Q: The target is the SIS domain of glutamine--fructose-6-phosphate aminotransferase [isomerizing] from Gluconobacter oxydans: MPFDPAQVPRITITACGSAYYAGMVGRYWLESLARIPVEIDVASEMRYREPPQPDKGVALLISQSGETADTLGVLRSLKKAGQSIVSVLNVEHSTMGRESDLVLGMDAGPEISVASTKAFTAQLSVLAALAIDFARARGT

The starting nanobody, numbered sequentially along its chain, is: QVQLQESGGGLVQAGGSLRLSCAASGNLDSNSVFGWYRQAPGKEREFVAGIDRRGSGSADSVKGRFTISRDNAKNTVYLQMNSLKPEDTAVYYCAAYDFSSLREYWGQGTQVTVSS

Structure prediction before any mutation:
Amino acid sequence: MPFDPAQVPRITITACGSAYYAGMVGRYWLESLARIPVEIDVASEMRYREPPQPDKGVALLISQSGETADTLGVLRSLKKAGQSIVSVLNVEHSTMGRESDLVLGMDAGPEISVASTKAFTAQLSVLAALAIDFARARGT
Amino acid sequence: QVQLQESGGGLVQAGGSLRLSCAASGNLDSNSVFGWYRQAPGKEREFVAGIDRRGSGSADSVKGRFTISRDNAKNTVYLQMNSLKPEDTAVYYCAAYDFSSLREYWGQGTQVTVSS
Repeated sequence: MPFDPAQVPRITITACGSAYYAGMVGRYWLESLARIPVEIDVASEMRYREPPQPDKGVALLISQSGETADTLGVLRSLKKAGQSIVSVLNVEHSTMGRESDLVLGMDAGPEISVASTKAFTAQLSVLAALAIDFARARGT
Repeated sequence: QVQLQESGGGLVQAGGSLRLSCAASGNLDSNSVFGWYRQAPGKEREFVAGIDRRGSGSADSVKGRFTISRDNAKNTVYLQMNSLKPEDTAVYYCAAYDFSSLREYWGQGTQVTVSS
């Protein structure tokens, strides 16, 4: 990882649509397994609100296309604020993929929609693996 | 086993309001994540709103008009729909993710029809 998971004081999750629902599930795992503070917000509101960010914080962005304007805006703002950018993407060669510090690809195959059970299951699998990795690094 | 039952759908004029209910049978953990989805004819199912014990959020298309809430004592989740538009016409589905079973559950759906 491009950062030390044991040193991360907070994870900020931002997403739109069904990715927000997946992000809520991921927050539970990160908090329960890795014992790390997690905030979640809708990309459009976070972009506008610009909440303060801790030193060594991680931004976790969930997007299928990697081209959503509000999510890209949040990515760039959080990167400028010194946050490490982790993106969960189905389209890894997207704009978000190129601008992220770490890209976690979804193993979903051909995608029909973000709301499909297959896309949701893939997002959850990636988020679960991430929560386990943080938990191991933090000794939880 | 967990079962979800939607109710409260119906026919309403544009600008009107409806409140959908989703009653969960069985024991869902208070940490469970609930969501509302909708599917209009010929369209893909789309996210409407989600809630857990830490907070809630909604899709941009319904933001400011729809509010999701939860009554833990009744094990019931609500969707308050205000300022309804014809484009809100769809079958509305309740979903829940249960961390103890690691399973996603869906209701049967309830029809909402908004006339102009």

A: All structures and outcomes here are computed, and none has been confirmed by experiment.

Q: The binder's Phe99, in CDR3, rests against Val25, Tyr28 and Trp29 on a target helix. After F99L, is the binder predicted to bind more or less avidly?

A: Much less avidly, it seems. The variant has no reliable modelled position on the target. Leucine is still hydrophobic, but it probably cannot cover this largely aromatic patch as a phenyl ring does.

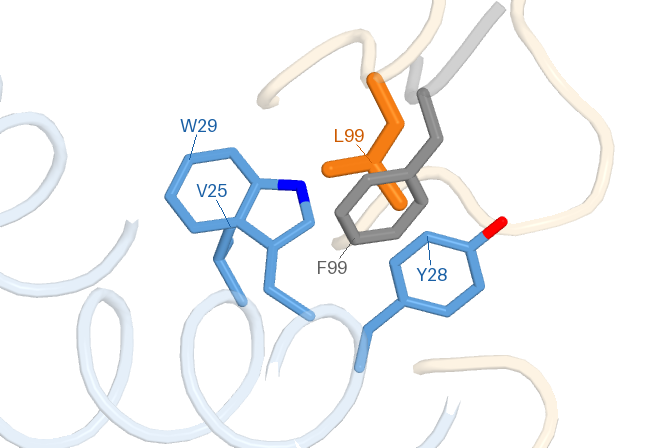
F99L beside the target's Val25, Tyr28 and Trp29, with the old side chain gray, the new one orange and target residues blue. These views use one predicted model apiece and draw its polar contacts as dashes; the text goes by what most predictions agree on, which may be fewer bonds.

Q: Asn31, in the binder's CDR1, lies against the target's Tyr28. Is the N31Y variant expected to hold on more tightly?

A: Seemingly not; its predicted grip loosens, and its placement becomes uncertain. A second ring beside Tyr28 could in principle stack, but there may be too little room for one.

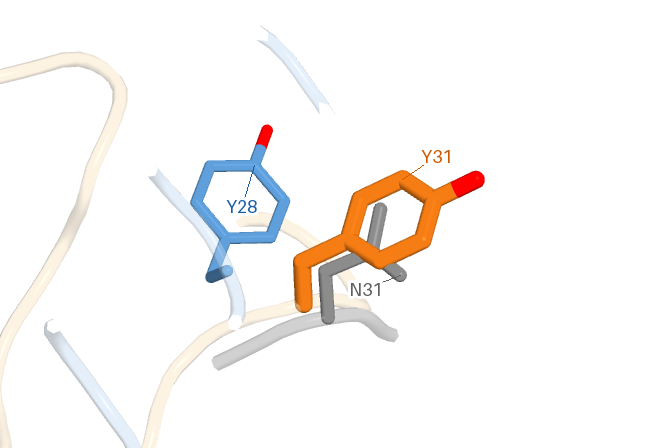
N31Y beside the target's Tyr28.

Q: The binder's Gly55, in CDR2, only grazes the target's Met24 and Arg27. What is the expected binding outcome of G55R relative to the best design so far?

A: Likely severely impaired, with no dependable arrangement of the complex. The substitution puts a long, positive side chain near the target's Arg27, so repulsion is a plausible cause, perhaps along with crowding.

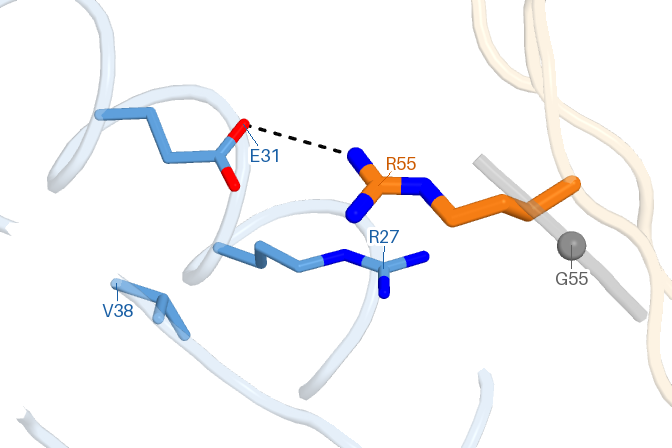
G55R with the target's Arg27, Glu31 and Val38.

Q: Val33, in the binder's CDR1, nestles against the target's Tyr21, Met24 and Val25, and makes a backbone hydrogen bond to Tyr21. Should V33I be considered a downgrade?

A: Yes, a predicted downgrade. Ile33 keeps those contacts, but the binder's framework loses the hydrogen bond from Asp60 to the target's Ser44 and the salt bridge from Lys63 to the target's Glu45. The extra carbon may shift the whole binder enough to part these distant pairs.

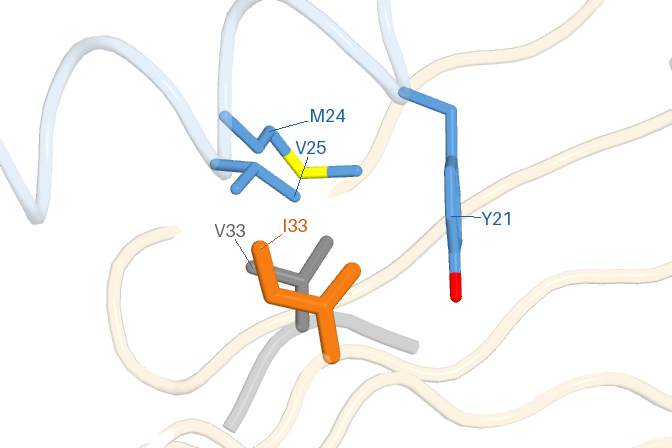
V33I among the target's Tyr21, Met24 and Val25.

Q: The binder's Asp29, in CDR1, brushes the target's Tyr28. Its Asp52, in CDR2, sits against the target's Met24 and forms a salt bridge with Arg27. Is D29L+D52I predicted to bind worse?

A: Yes, far worse, and no trustworthy binding arrangement emerges. Isoleucine cannot pair with the charge of Arg27, which is a likely cost, though the two substitutions cannot be judged separately here.

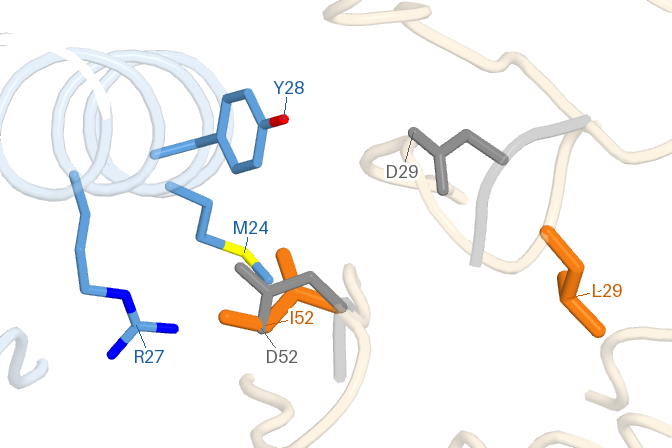
D29L+D52I laid onto the earlier design's pose, with the target's Met24, Arg27 and Tyr28.

Q: Ser58, in the binder's CDR2, just reaches Val42 on a target strand. Does S58N make the binder stickier in the predictions?

A: No, about equally sticky. Asn58 makes no lasting contact with the target, and serine probably contributes little to begin with. The starting design remains the best so far.

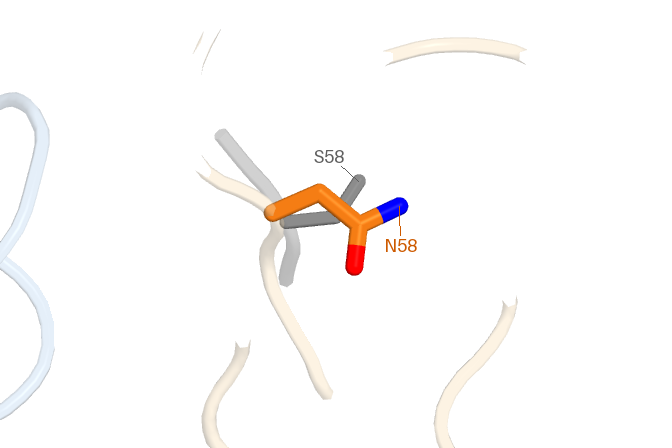
S58N, with no target residue close enough to be drawn.

Q: In the binder's CDR3, Phe99 covers the target's Val25, Tyr28 and Trp29, while Glu104 leans on the target's Phe120. After F99G+E104Q, is predicted binding more or less avid?

A: Much less avid, with no settled placement on the target. Glycine removes the ring and makes the loop more flexible. Since F99L alone is so damaging, position 99 is the likelier cause, and the effect of E104Q stays unknown.

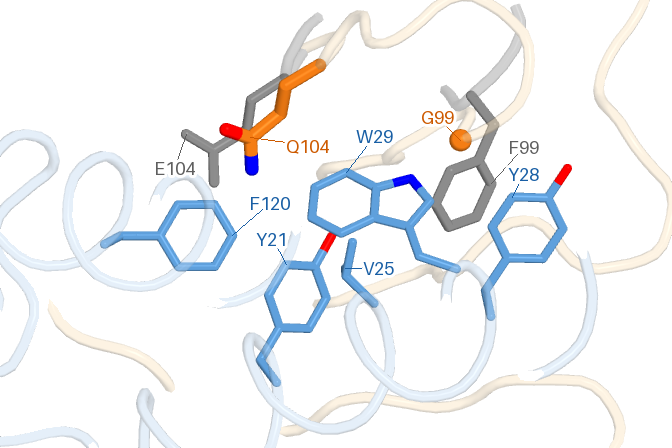
F99G+E104Q with the target's Tyr21, Val25, Tyr28, Trp29 and Phe120.

Q: The binder's Val33 fits against the target's Tyr21, Met24 and Val25, and Ser56 in CDR2 has a backbone hydrogen bond to the target's Tyr20. Is V33L+S56L expected to hold on more tightly?

A: Seemingly not; its predicted grip loosens greatly, and the complex is no longer well defined. Together with V33I, this suggests that position 33 has little spare room, although Leu56 could also be responsible.

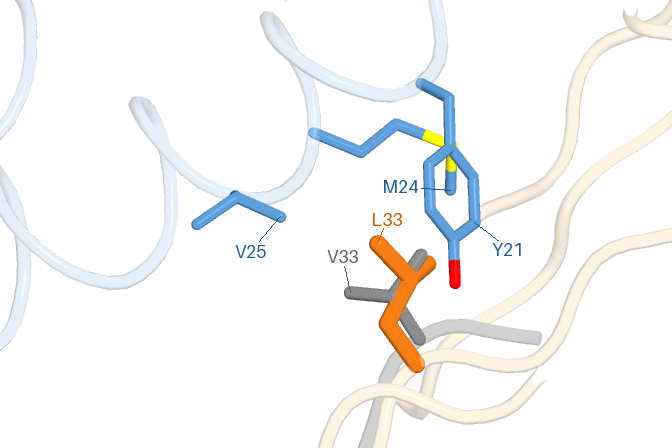
The V33L substitution with the target's Tyr21, Met24 and Val25.

Q: The binder's Asp52 touches the target's Met24 and pairs with Arg27. What is the expected outcome of D52S on its own?

A: Binding is likely heavily impaired, and the variant cannot be placed with any certainty. Serine is small and polar but uncharged. With the earlier isoleucine variant, this points to a need for the negative charge facing Arg27.

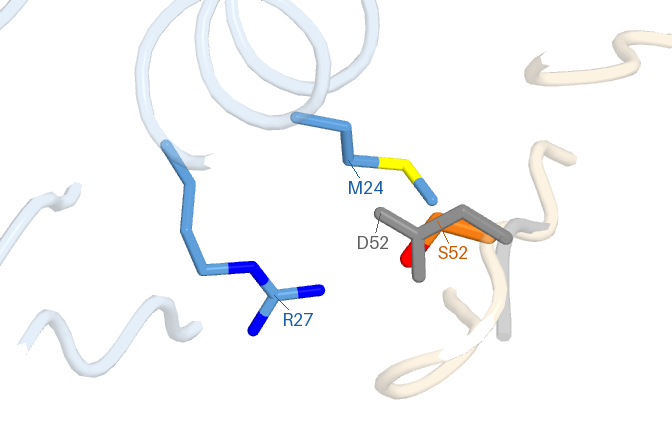
D52S laid onto the earlier design's pose, with the target's Met24 and Arg27.

Q: Arg54, in the binder's CDR2, forms a salt bridge with the target's Glu31 and lies along the target's Arg27, bringing like charges close. The binder's Glu104 touches the target's Phe120. Should R54K+E104Q be considered a downgrade?

A: No, a large predicted upgrade, and it becomes the best design so far. Lys54 keeps the salt bridge and the packing against Arg27 without the close approach of positive charges. Gln104 still touches Phe120, and now also packs against and hydrogen-bonds to the target's Tyr21. Reduced repulsion and a neutral amide among aromatic rings could each help, but their shares are unknown. Both substitutions are carried forward.

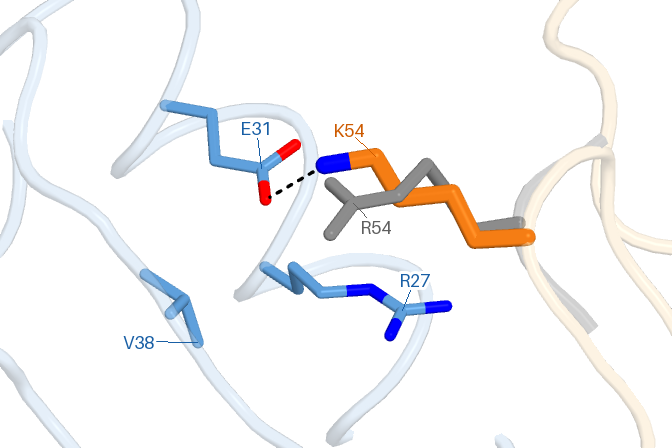
The R54K substitution with the target's Arg27, Glu31 and Val38.

Q: Ala95, at the base of the binder's CDR3, makes only faint contact with the target's Tyr21. Is A95Q predicted to bind worse than the best design so far?

A: Yes, much worse, with no credible binding position. The binder's Val33, Phe47, Tyr97 and Gln104 already surround Tyr21, so a longer side chain probably crowds that space.

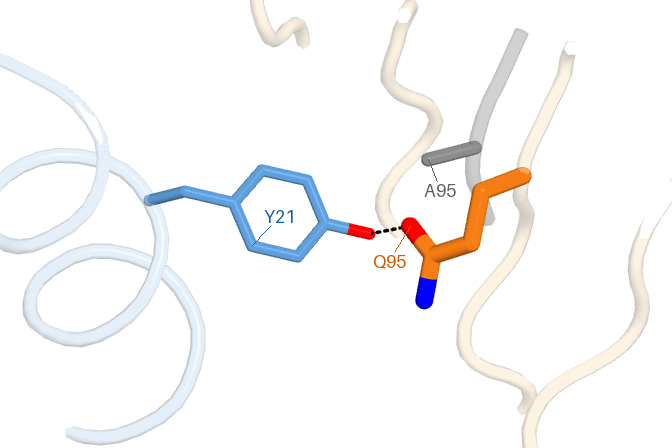
A95Q beside the target's Tyr21.

Q: The binder's Ser58 skims the target's Val42. Is S58A expected to make the binder stickier?

A: No, about equally sticky in the predictions. Ala58 has no persistent target contact. Neither removing the hydroxyl nor replacing it with an amide matters much, so the position appears peripheral. Serine stays.

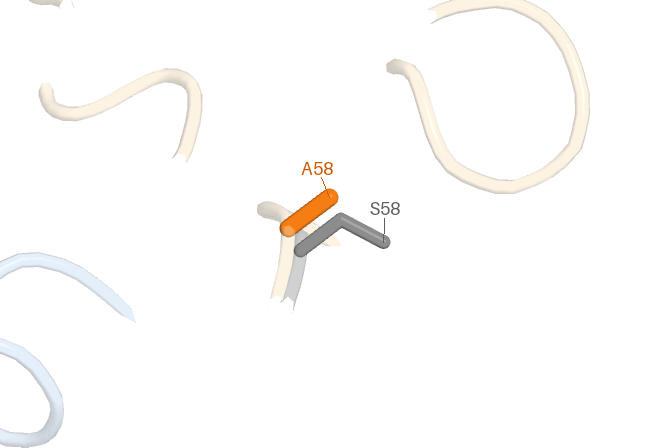
S58A, with no target residue near enough to be shown.

Q: The binder's Lys54 lies against the target's Arg27 and pairs with Glu31, while Phe99 sits on the target's Val25, Tyr28 and Trp29. After K54L+F99Y, is the binder predicted to bind more or less avidly?

A: Far less avidly, it seems, and where it would sit is unclear. Leucine cannot form the salt bridge, and tyrosine brings a hydroxyl to a hydrophobic patch. Either or both could account for the loss.

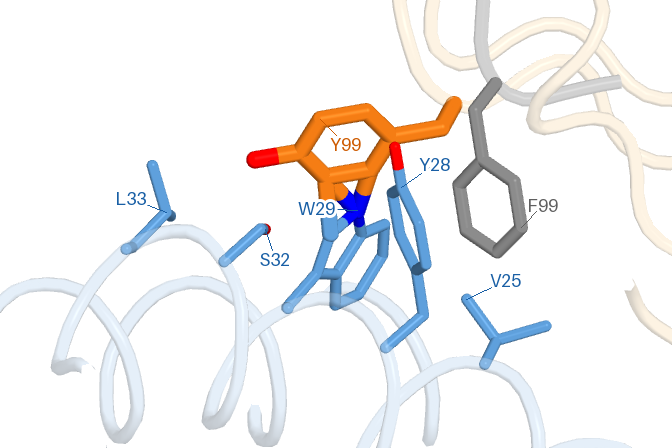
The F99Y substitution with the target's Val25, Tyr28, Trp29, Ser32 and Leu33.

Q: K54R+F99P replaces the same binder residues, the lysine paired with Glu31 and the ring on Val25, Tyr28 and Trp29. Is it expected to hold on more tightly?

A: Seemingly not; its predicted grip loosens sharply. Arg54 keeps the salt bridge but again brings its charge close to the target's Arg27. Pro99 touches Tyr28 and has a backbone hydrogen bond to Trp29, but no longer reaches Val25. The binder's Leu102 moves onto Trp29, while Gln104 loses its hold on Tyr21 and Phe120. This suggests a rearranged CDR3, though the cost cannot be divided between the substitutions.

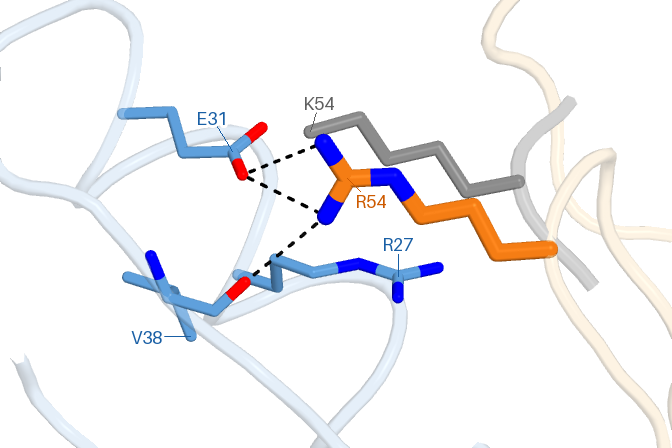
The K54R substitution with the target's Arg27, Glu31 and Val38.

Q: The binder's Gly55 lies at the fringe of the target's Met24 and Arg27. What is the expected binding outcome of G55D relative to the best design so far?

A: Likely improved, so it joins R54K+E104Q in the best design so far. Asp55 forms a salt bridge with Arg27 and packs against Ile40 on a target strand. The binder's Gly57 also gains a backbone hydrogen bond to the target's Tyr20. Given the opposite result with arginine, the position seems to accept a short side chain whose charge complements Arg27.

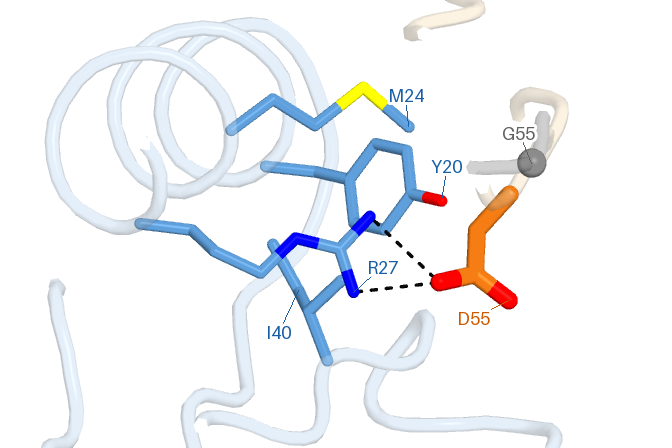
G55D with the target's Tyr20, Met24, Arg27 and Ile40.

Q: The binder's Phe99 spans the target's Val25, Tyr28 and Trp29. Should F99W be considered a downgrade from the best design so far?

A: Yes, a predicted downgrade, though milder than F99L. Trp99 touches the same residues, so the contacts do not explain the loss. The larger ring may simply fit less comfortably.

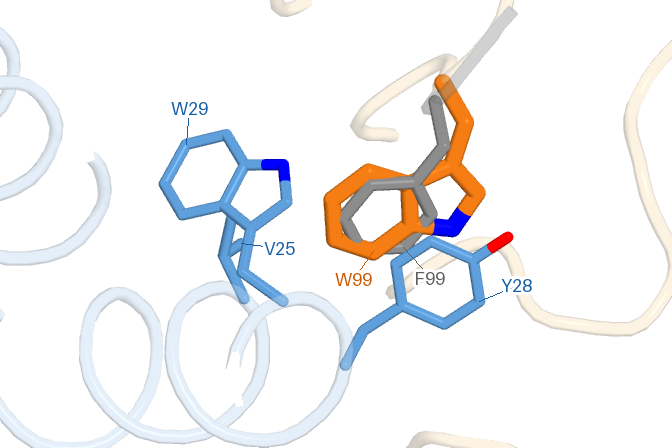
F99W against the target's Val25, Tyr28 and Trp29.

Q: Which design is best overall?

A: The one carrying R54K+G55D+E104Q, which is predicted to bind far better than the start and has a confidently modelled interface: QVQLQESGGGLVQAGGSLRLSCAASGNLDSNSVFGWYRQAPGKEREFVAGIDRKDSGSADSVKGRFTISRDNAKNTVYLQMNSLKPEDTAVYYCAAYDFSSLRQYWGQGTQVTVSS

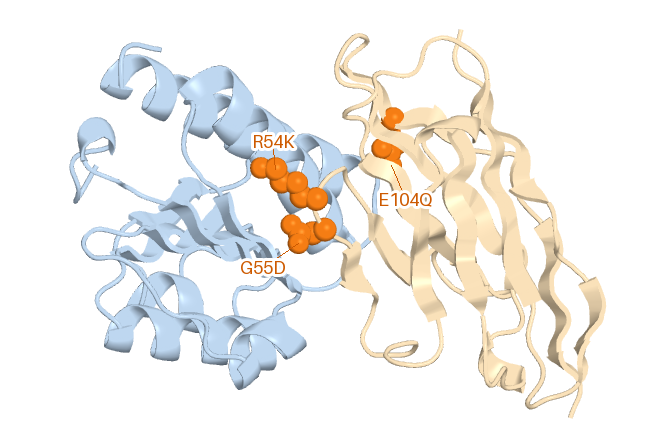
The whole final complex, with the target pale blue, the binder pale orange and the side chains that differ from the start as orange spheres.

Q: What does this target want from a binder?

A: The predictions favor a close hydrophobic fit along the target helix running through Tyr21, Met24, Val25, Tyr28 and Trp29. On the binder, that means phenylalanine at 99, valine at 33, and small residues at 31 and 95, where asparagine and alanine serve. Phe47 and Tyr97 also pack on this face, and Asp60 and Lys63 reach the target's Ser44 and Glu45, though none of these is varied.

They also favor matched charges in CDR2: aspartates at 52 and 55 for the target's Arg27, and lysine at 54 for its Glu31. Glutamine at 104 appears to suit the target's Tyr21 and Phe120, although its benefit is seen only together with Lys54. Position 58 tolerates both replacements tried.

The changes to avoid, by these predictions, are removing the charge at 52, placing arginine at 55, adding bulk at 31, 33 or 95, and replacing Phe99, even with a larger ring.